# A nanobody on the acidic helical face of a Marinomonas mediterranea protein

The target is an orphan protein from Marinomonas mediterranea, and the binder is a nanobody. The site is almost entirely helical and mixes two chemistries. Acidic side chains (Glu54, Glu60, Glu61, Asp93, Glu130) call for positive charge or hydrogen bonds, while Phe57, Phe85, Met96, Phe103, Trp123 and Leu126 offer greasy surface. A binder has to satisfy both at once, with each side chain facing the right neighbour.

Structures and outcomes alike are computed, not measured: each effect comes from comparing the interface scores a structure prediction model gives. Residues are numbered sequentially along each chain, not by an antibody scheme.

Target sequence: MQHHNSYKVLLLLSMYFFGECALADESAVQSKLFMSDAIVRFEQAKQGLSNRAEYCFEQEEQNTVSLNDEWFLAQAENTQQTILFALSIKAMDRCMSDARSAFTLAVFNVAVESGDTEKLEAWYELRRIESFAVPTNLAKKETVELLSSLDQKALLRLSKHPELSKPFRIQNFP

Starting binder: DVQLQESGGGLVQAGGSLRLSCAASGSFSVFYRVGWWRQAPGKEREFVARIYYEFLERLADSVKGRFTISIDSAENTLALQMNRLKPEDTAVYYCFAKGVRDYWGQGTQVTVSS

Predicted complex (target, then binder):
């Protein structure tokens, strides 16, 4: 259990505030100038990701969906819930994707330009944990098998439905 | 299933501090959004603070500079440190976690007397 995510977040913040102070010679001045540029871009991308997350969450709260698709309504209630869960994760991921990619690049560039990989390693671990639908107490294996057994053309069609293409919440389902 | 339990509420004089905690039966690191909302009598529930990806924090404008949100992975708790409390902060405070579905705690009462 080496994945203590709050420690990695704290390390990223500490490195941002303290890393620049650790190098105090002529070589350090040159490294600090390059570190400053990558750090500025990192901070801008971090703020961009935070701002986009706020926007996506606001869209989710404003977009309540009650789907009347005939194929969907023919599914068992548990299957309907599983479908909407998967579609909601995909819609949120789509909403976040560009900002998340920009942040990933900024984190990578800190590592490349400074040689300090701690931010990249922390971000990799967070993304690996969250690189797919967030696991729940629901049986993950059963969820994957269920979704795989469904008509994939129907799922794709629903994923492009105007009401389901943006982050959404499900009426009468928390 | 995930269950959320708040603690740390109570009565405090204006200018005082309280620390709310929220314990979860699952790991907060598997939720892409955790935070705090509050509801004052006769008002709608309002956002207080959230943390996303364990480092992207947002606080409501009304509490910036006074409140701090954090996750303690070792204790598996979400915390809200509330300083310089005002009577307007009086509300029931709810822990919130977004996972497969939305999870809410039962709420803890915070009362700030003048």
């Amino acid at each position: 259990m080496q994945h203590h995510n709050s420690y990695k977040v704290l390390l990223l913040l500490s490195m941002y505030f303290f890393g620049e102070c650790a190098l105090a010679d002529e070589s350090a001045v040159q490294s600090k100038l390059f570190m400053s540029d990558a750090i500025v871009r990192f901070e801008q991308a971090k703020q961009g990701l935070s701002n986009r997350a706020e926007y996506c969450f606001e869209q989710e709260e404003q977009n309540t969906v009650s789907l009347n698709d005939e194929w969907f309504l023919a599914q068992a209630e548990n299957t309907q819930q599983t479908i909407l869960f998967a579609l909601s994760i995909k819609a949120m991921d789509r909403c976040m994707s560009d900002a998340r990619s920009a942040f990933t690049l900024a984190v990578f560039n800190v590592a490349v330009e400074s040689g300090d990989t701690e931010k990249l390693e922390a971000w990799y671990e967070l993304r690996r944990i969250e690189s797919f639908a967030v696991p729940t107490n629901l049986a993950k294996k059963e969820t994957v098998e269920l979704l795989s057994s469904l008509d994939q053309k129907a799922l794709l069609r629903l994923s492009k439905h105007p009401e389901l293409s943006k982050p959404f919440r499900i009426q009468n389902f928390p | 299933d995930v269950q959320l339990q708040e603690s740390g509420g109570g009565l405090v004089q204006a200018g005082g501090s309280l620390r709310l905690s929220c314990a979860a039966s699952g790991s907060f690191s598997v939720f892409y959004r955790v935070g705090w909302w509050r509801q004052a009598p006769g008002k709608e529930r309002e956002f207080v603070a959230r943390i996303y990806y364990e480092f992207l924090e947002r606080l409501a404008d009304s509490v910036k500079g006074r409140f701090t949100i954090s996750i303690d992975s070792a204790e598996n708790t979400l915390a809200l440190q509330m300083n310089r409390l005002k009577p307007e902060d009086t509300a029931v405070y709810y822990c919130f976690a977004k996972g497969v579905r939305d999870y809410w705690g039962q709420g803890t009462q915070v009362t700030v007397s003048s």

In the starting model, the binder's second loop (CDR2) supplies most of the contacts. The first loop (CDR1) and third loop (CDR3) flank it.

## The second and third loops against the helices

Per the model, Glu54 to Ser with Val100 to Phe probably does not alter affinity for the target, so the running best stays as it was. Binder Glu54, in CDR2, has no steady partner, and Ser54 only grazes Leu126. In CDR3, Val100 and Phe100 both rest on target Phe85. Swapping one greasy side chain for another probably changes little there.

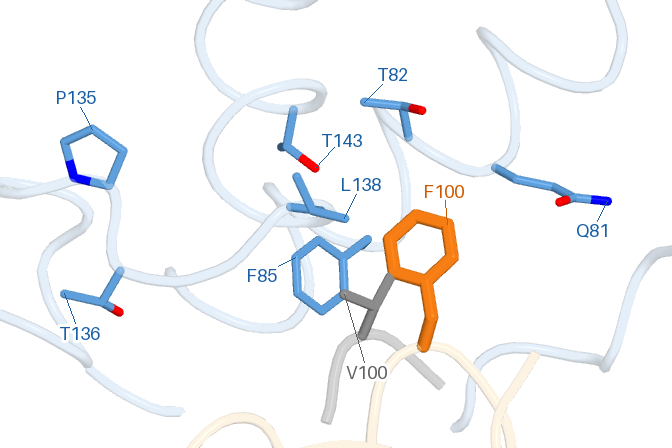
Val100 to Phe, with the old side chain in gray, the new one in orange and target residues including Phe85, Thr136 and Leu138 in blue. Here and below, any dashes link polar atoms that lie close in one sampled model; the text follows the consensus of the predictions, so the two can differ.

If the binder is given Tyr52 to Ile and Phe55 to Ala, it will likely bind the target worse, and neither replacement is kept. Both positions are in CDR2. Tyr52 lies against Ala53, Phe57 and Met96, and Phe55 against Lys46, Phe103, Trp123 and Leu126. The model places neither new side chain reliably. The likely cost is lost aromatic surface, though the two losses cannot be separated.

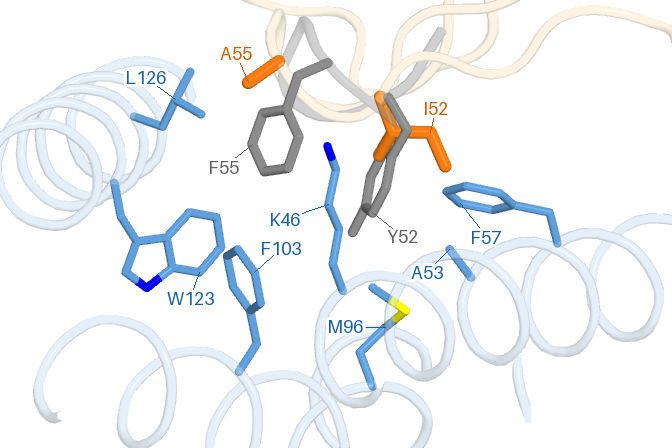
Phe55 to Ala and Tyr52 to Ile, with target residues including Phe57, Phe103, Trp123 and Leu126.

The Glu54 to Gly, Arg58 to Glu variant's affinity probably sinks below the running best, which is retained. Arg58, in CDR2, hydrogen-bonds to target Asn51, whereas binder Glu54 has no steady contact to lose. The new side chains have no dependable position. Reversing the charge at 58 probably suits this acidic face poorly, but the glycine may contribute.

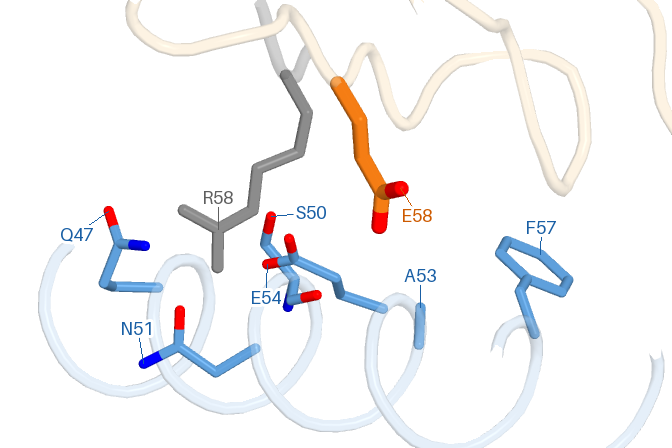
Arg58 to Glu, with target residues including Ser50, Asn51 and Glu54.

Predicted affinity for the Glu57 to Ser, Asp102 to Ala variant goes down, and the running best stands. Glu57, in CDR2, only brushes Ser50, and Asp102, in CDR3, rests on Pro174. Neither replacement is placed with confidence. Such modest contacts do not really explain the drop.

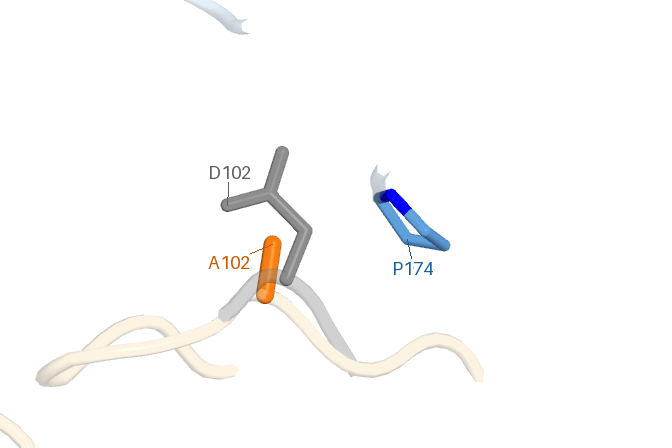
Asp102 to Ala, laid onto the earlier design's pose, with target residue Pro174.

## The first two loops beside Glu54 and Phe57

Per the model, Tyr32 to Ser with Glu54 to Ser probably boosts affinity for the target by a large margin, and this variant becomes the running best. In CDR1, Tyr32 sits on Val134, while Ser32 sits on Phe57. Ser54 again only grazes Leu126. The whole pose shifts: Tyr52 gains a hydrogen bond to target Glu54, and Arg33 trades its salt bridge with Glu60 for one with Glu61. Smaller side chains may let the loops settle differently, but the pair is not separated.

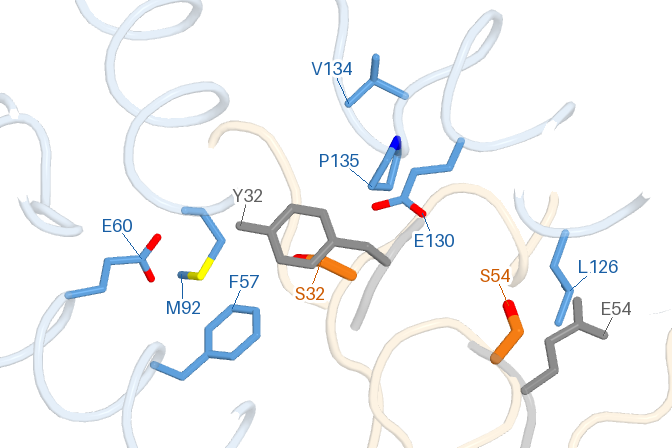
Tyr32 to Ser and Glu54 to Ser, with target residues including Phe57, Leu126 and Val134.

If the binder is given Phe31 to Tyr and Arg50 to Gly, it will likely bind the target much worse, so both are dropped. Phe31, in CDR1, has no steady contact. Arg50, in CDR2, forms a salt bridge with target Glu54, which glycine, having no side chain, cannot replace. That loss is the likelier cause, although the variant's side chains are not confidently placed.

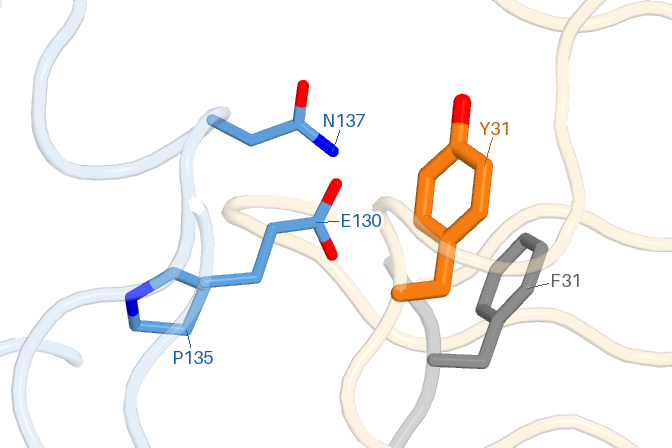
Phe31 to Tyr, with target residues Glu130, Pro135 and Asn137.

The Ser54 to Asp, Arg58 to Asp variant's affinity probably sinks far below the running best, which is unchanged. Arg58 now hydrogen-bonds to Ser50 and Asn51 and pairs with target Glu54. Neither aspartate has a trustworthy position. Two added negative charges probably sit badly beside that glutamate, but the share of each is unknown.

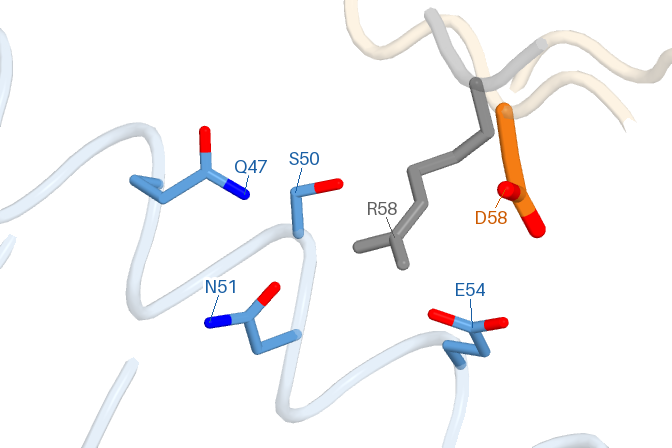
Arg58 to Asp, with target residues Gln47, Ser50, Asn51 and Glu54.

## The Lys46 and Leu49 patch and the third loop

Predicted affinity for the Leu56 to Met, Gly99 to Lys variant goes down, and neither replacement is carried forward. Leu56, in CDR2, covers Lys46, Leu49 and Ser50; Met56 keeps only the last two. Lys99, in CDR3, lightly meets Ala133. The pose moves, and Tyr52 loses its hydrogen bond to target Glu54, which may be part of the cost.

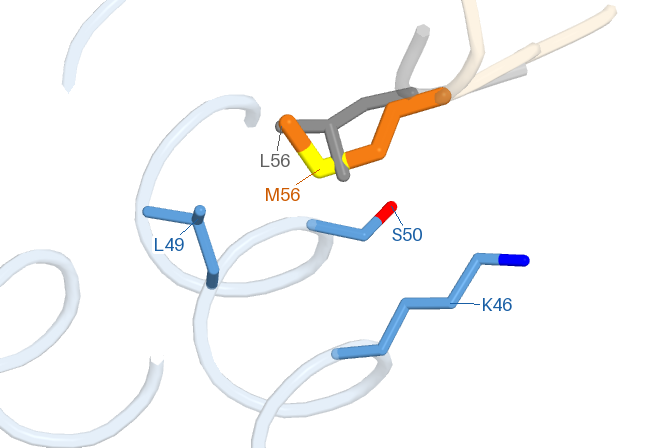
Leu56 to Met, with target residues Lys46, Leu49 and Ser50.

Per the model, Leu56 to Ile with Asp102 to Glu probably lowers affinity for the target strongly, and the running best is kept. Ile56 also gives up Lys46 while holding Leu49 and Ser50. Asp102, which pairs with target Arg169 in the running best, becomes a glutamate close to Glu60. Like charges facing each other may hurt, though the pose also shifts and either replacement could be responsible.

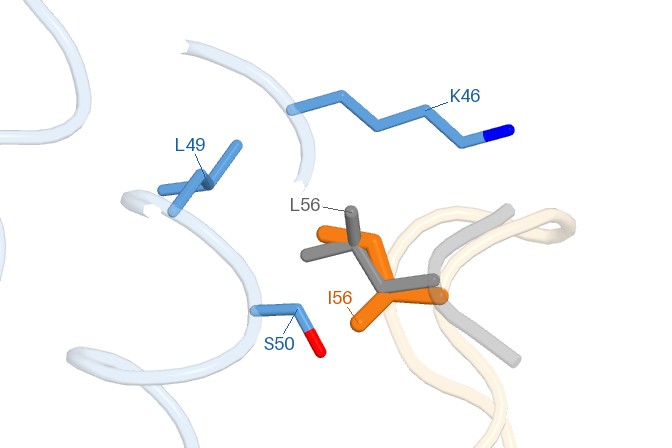
Leu56 to Ile, with target residues Lys46, Leu49 and Ser50.

If the binder is given Phe31 to Tyr and Val100 to Ile, it will likely bind the target worse, so neither is adopted. Position 31 has no steady contact with either side chain. Val100 touches Phe85, Thr136 and Phe173, but Ile100 retains only Phe85. In the shifted pose, Tyr52 also lets go of target Glu54. The bulkier isoleucine may fit less well, but this remains uncertain.

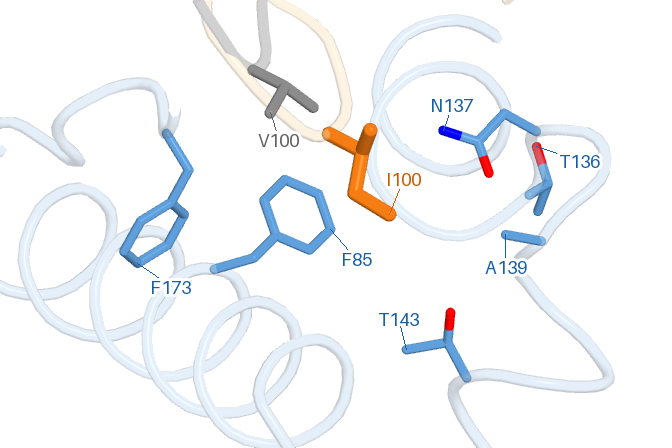
Val100 to Ile, with target residues including Phe85, Thr136 and Phe173.

The Phe55 to Arg, Asp102 to Ala variant's affinity probably sinks far below the running best, which remains in place. Phe55 lies among Lys46, Phe103, Trp123 and Leu126, and Asp102 pairs with Arg169. The model cannot settle either new side chain. A charged arginine is probably a poor substitute for phenylalanine on a greasy patch that also holds a lysine, while alanine removes the charge at 102.

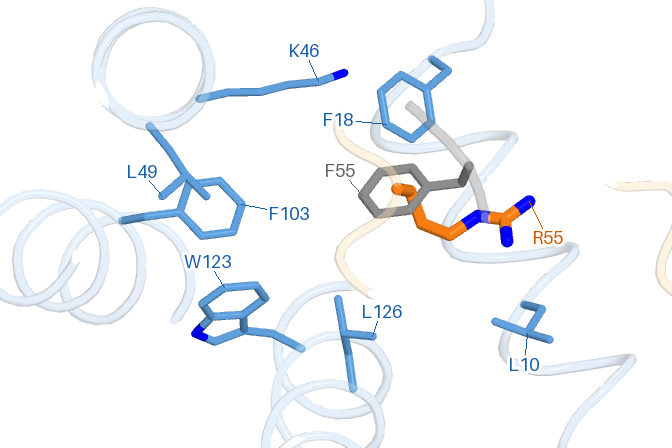
Phe55 to Arg, with target residues including Lys46, Phe103, Trp123 and Leu126.

## The first loop near Asp93 and Glu130

Predicted affinity for the Ser32 to Arg, Tyr53 to Phe variant goes up, and it becomes the running best. Ser32 rests on Phe57. Arg32 instead forms a salt bridge with Asp93, hydrogen-bonds to the backbone of Ile89 and lies against that residue. At 53, in CDR2, tyrosine and phenylalanine alike cover Phe57 and Met96. Opposite charges meeting at Asp93 offer a plausible reason, though the replacements are not tested apart.

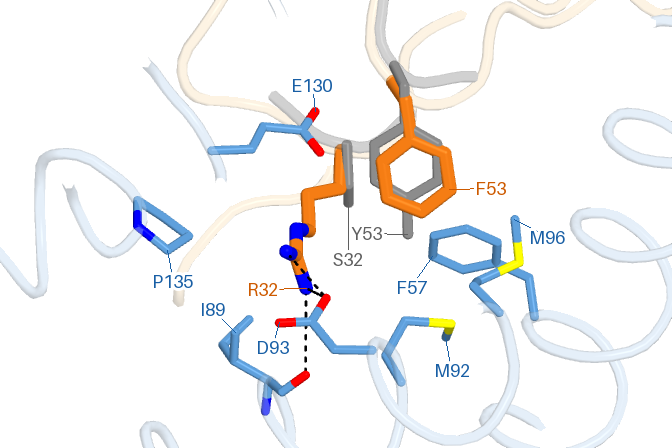
Tyr53 to Phe and Ser32 to Arg, with target residues including Phe57, Ile89, Asp93 and Met96.

Per the model, Arg32 to Val with Tyr52 to Trp probably lowers affinity for the target, so the running best does not change. Val32 merely skims Glu130 and loses the contacts with Ile89 and Asp93. Trp52 still covers Ala53, Glu54 and Phe57, but without tyrosine's hydrogen bond to target Glu54. Losing polar partners at both positions is the likely problem.

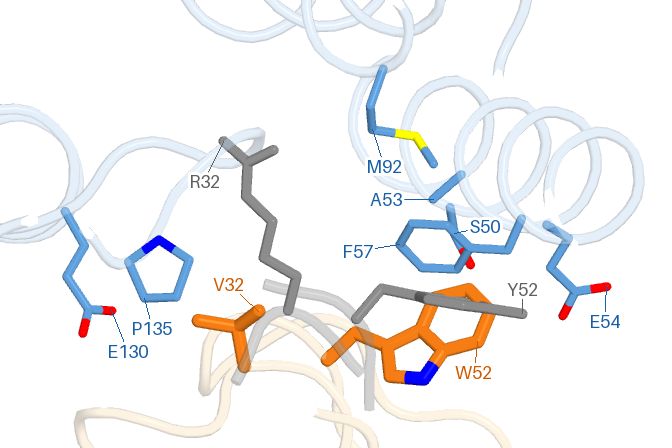
Tyr52 to Trp and Arg32 to Val, with target residues including Glu54, Phe57 and Glu130.

If the binder is given Phe53 to Arg and Val100 to Glu, it will likely bind the target worse, and both are set aside. Arg53 gains a salt bridge with Glu130 but leaves Phe57 and Met96. Glu100 still touches Phe85 but no longer Asn137 or Phe173. As the pose shifts, Arg32 loses its hydrogen bond to Ile89. The new salt bridge apparently does not make up for these losses.

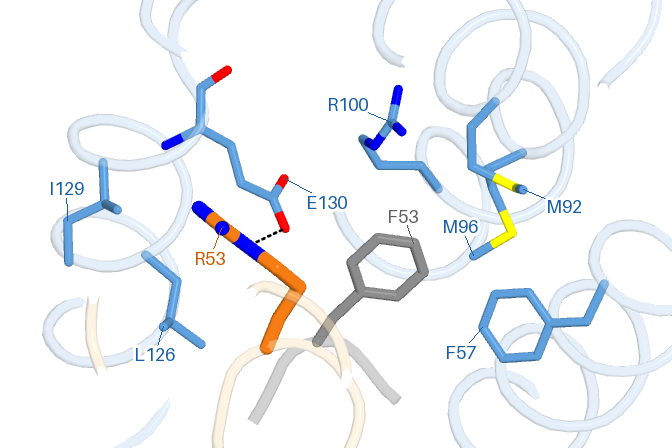
Phe53 to Arg, with target residues including Phe57, Met96 and Glu130.

The Arg32 to Gln, Leu56 to Val variant's affinity probably sinks far below the running best, which is retained. Gln32 makes only glancing contact with Phe57, Ile89 and Met92, and Val56 holds just Ser50. A neutral glutamine cannot form the salt bridge with Asp93, and valine is smaller than leucine. Either change may matter.

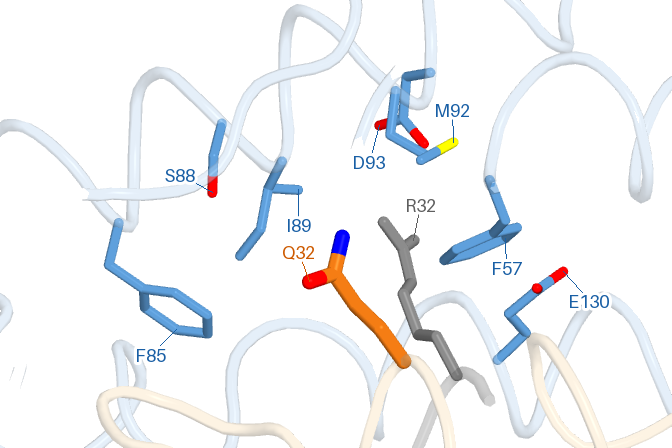
Arg32 to Gln, with target residues including Ile89, Met92 and Asp93.

Predicted affinity for the Ser29 to Leu, Arg33 to Gln variant goes up, and it becomes the running best. Both positions are in CDR1. Ser29 has no steady contact, while Leu29 rests on Ile129. Gln33 keeps Phe57 but gives up the salt bridge with Glu61. The added greasy contact may outweigh that loss, but the two effects are not isolated.

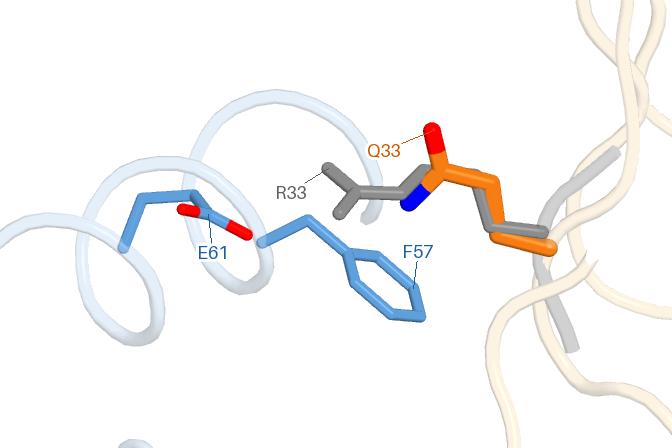
Arg33 to Gln, with target residues Phe57 and Glu61.

## The whole interface

This last variant is the overall best, with predicted affinity far above the starting design's. It carries Ser29 to Leu, Tyr32 to Arg, Arg33 to Gln, Tyr53 to Phe and Glu54 to Ser.

Final binder: DVQLQESGGGLVQAGGSLRLSCAASGSFLVFRQVGWWRQAPGKEREFVARIYFSFLERLADSVKGRFTISIDSAENTLALQMNRLKPEDTAVYYCFAKGVRDYWGQGTQVTVSS

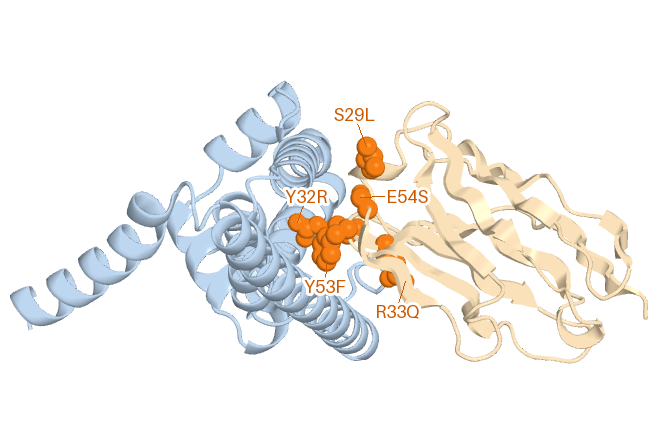
The whole final complex, with the target in pale blue, the binder in pale orange and the side chains that differ from the start as orange spheres.

## What this target wants from a binder

The predictions favor a CDR2 that combines greasy and positive side chains. Phe55 belongs among Phe103, Trp123 and Leu126; alanine and arginine both appear in weaker variants. Leu56 suits Lys46, Leu49 and Ser50 better than methionine, isoleucine or valine seems to, though each was tried alongside another replacement. Phe53 fits Phe57 and Met96, and Tyr52 adds a hydrogen bond to target Glu54.

Positive charge is favored where acids wait: Arg50 and Arg58 at target Glu54, and Arg32 at Asp93 and Glu130. Acidic replacements at 58 are best avoided. More positive charge is not always better, since Gln33 is part of the best design and Arg53 is part of a weaker one.

At the edges, Leu29 on Ile129 looks useful, and serine at 54 is tolerated. Val100 on Phe85 is a sound default, with phenylalanine a possible alternative. Asp102 is best left alone, although the contacts do not fully say why. Because every variant pairs two replacements, these lessons are leads to test one at a time, and real binding remains unknown.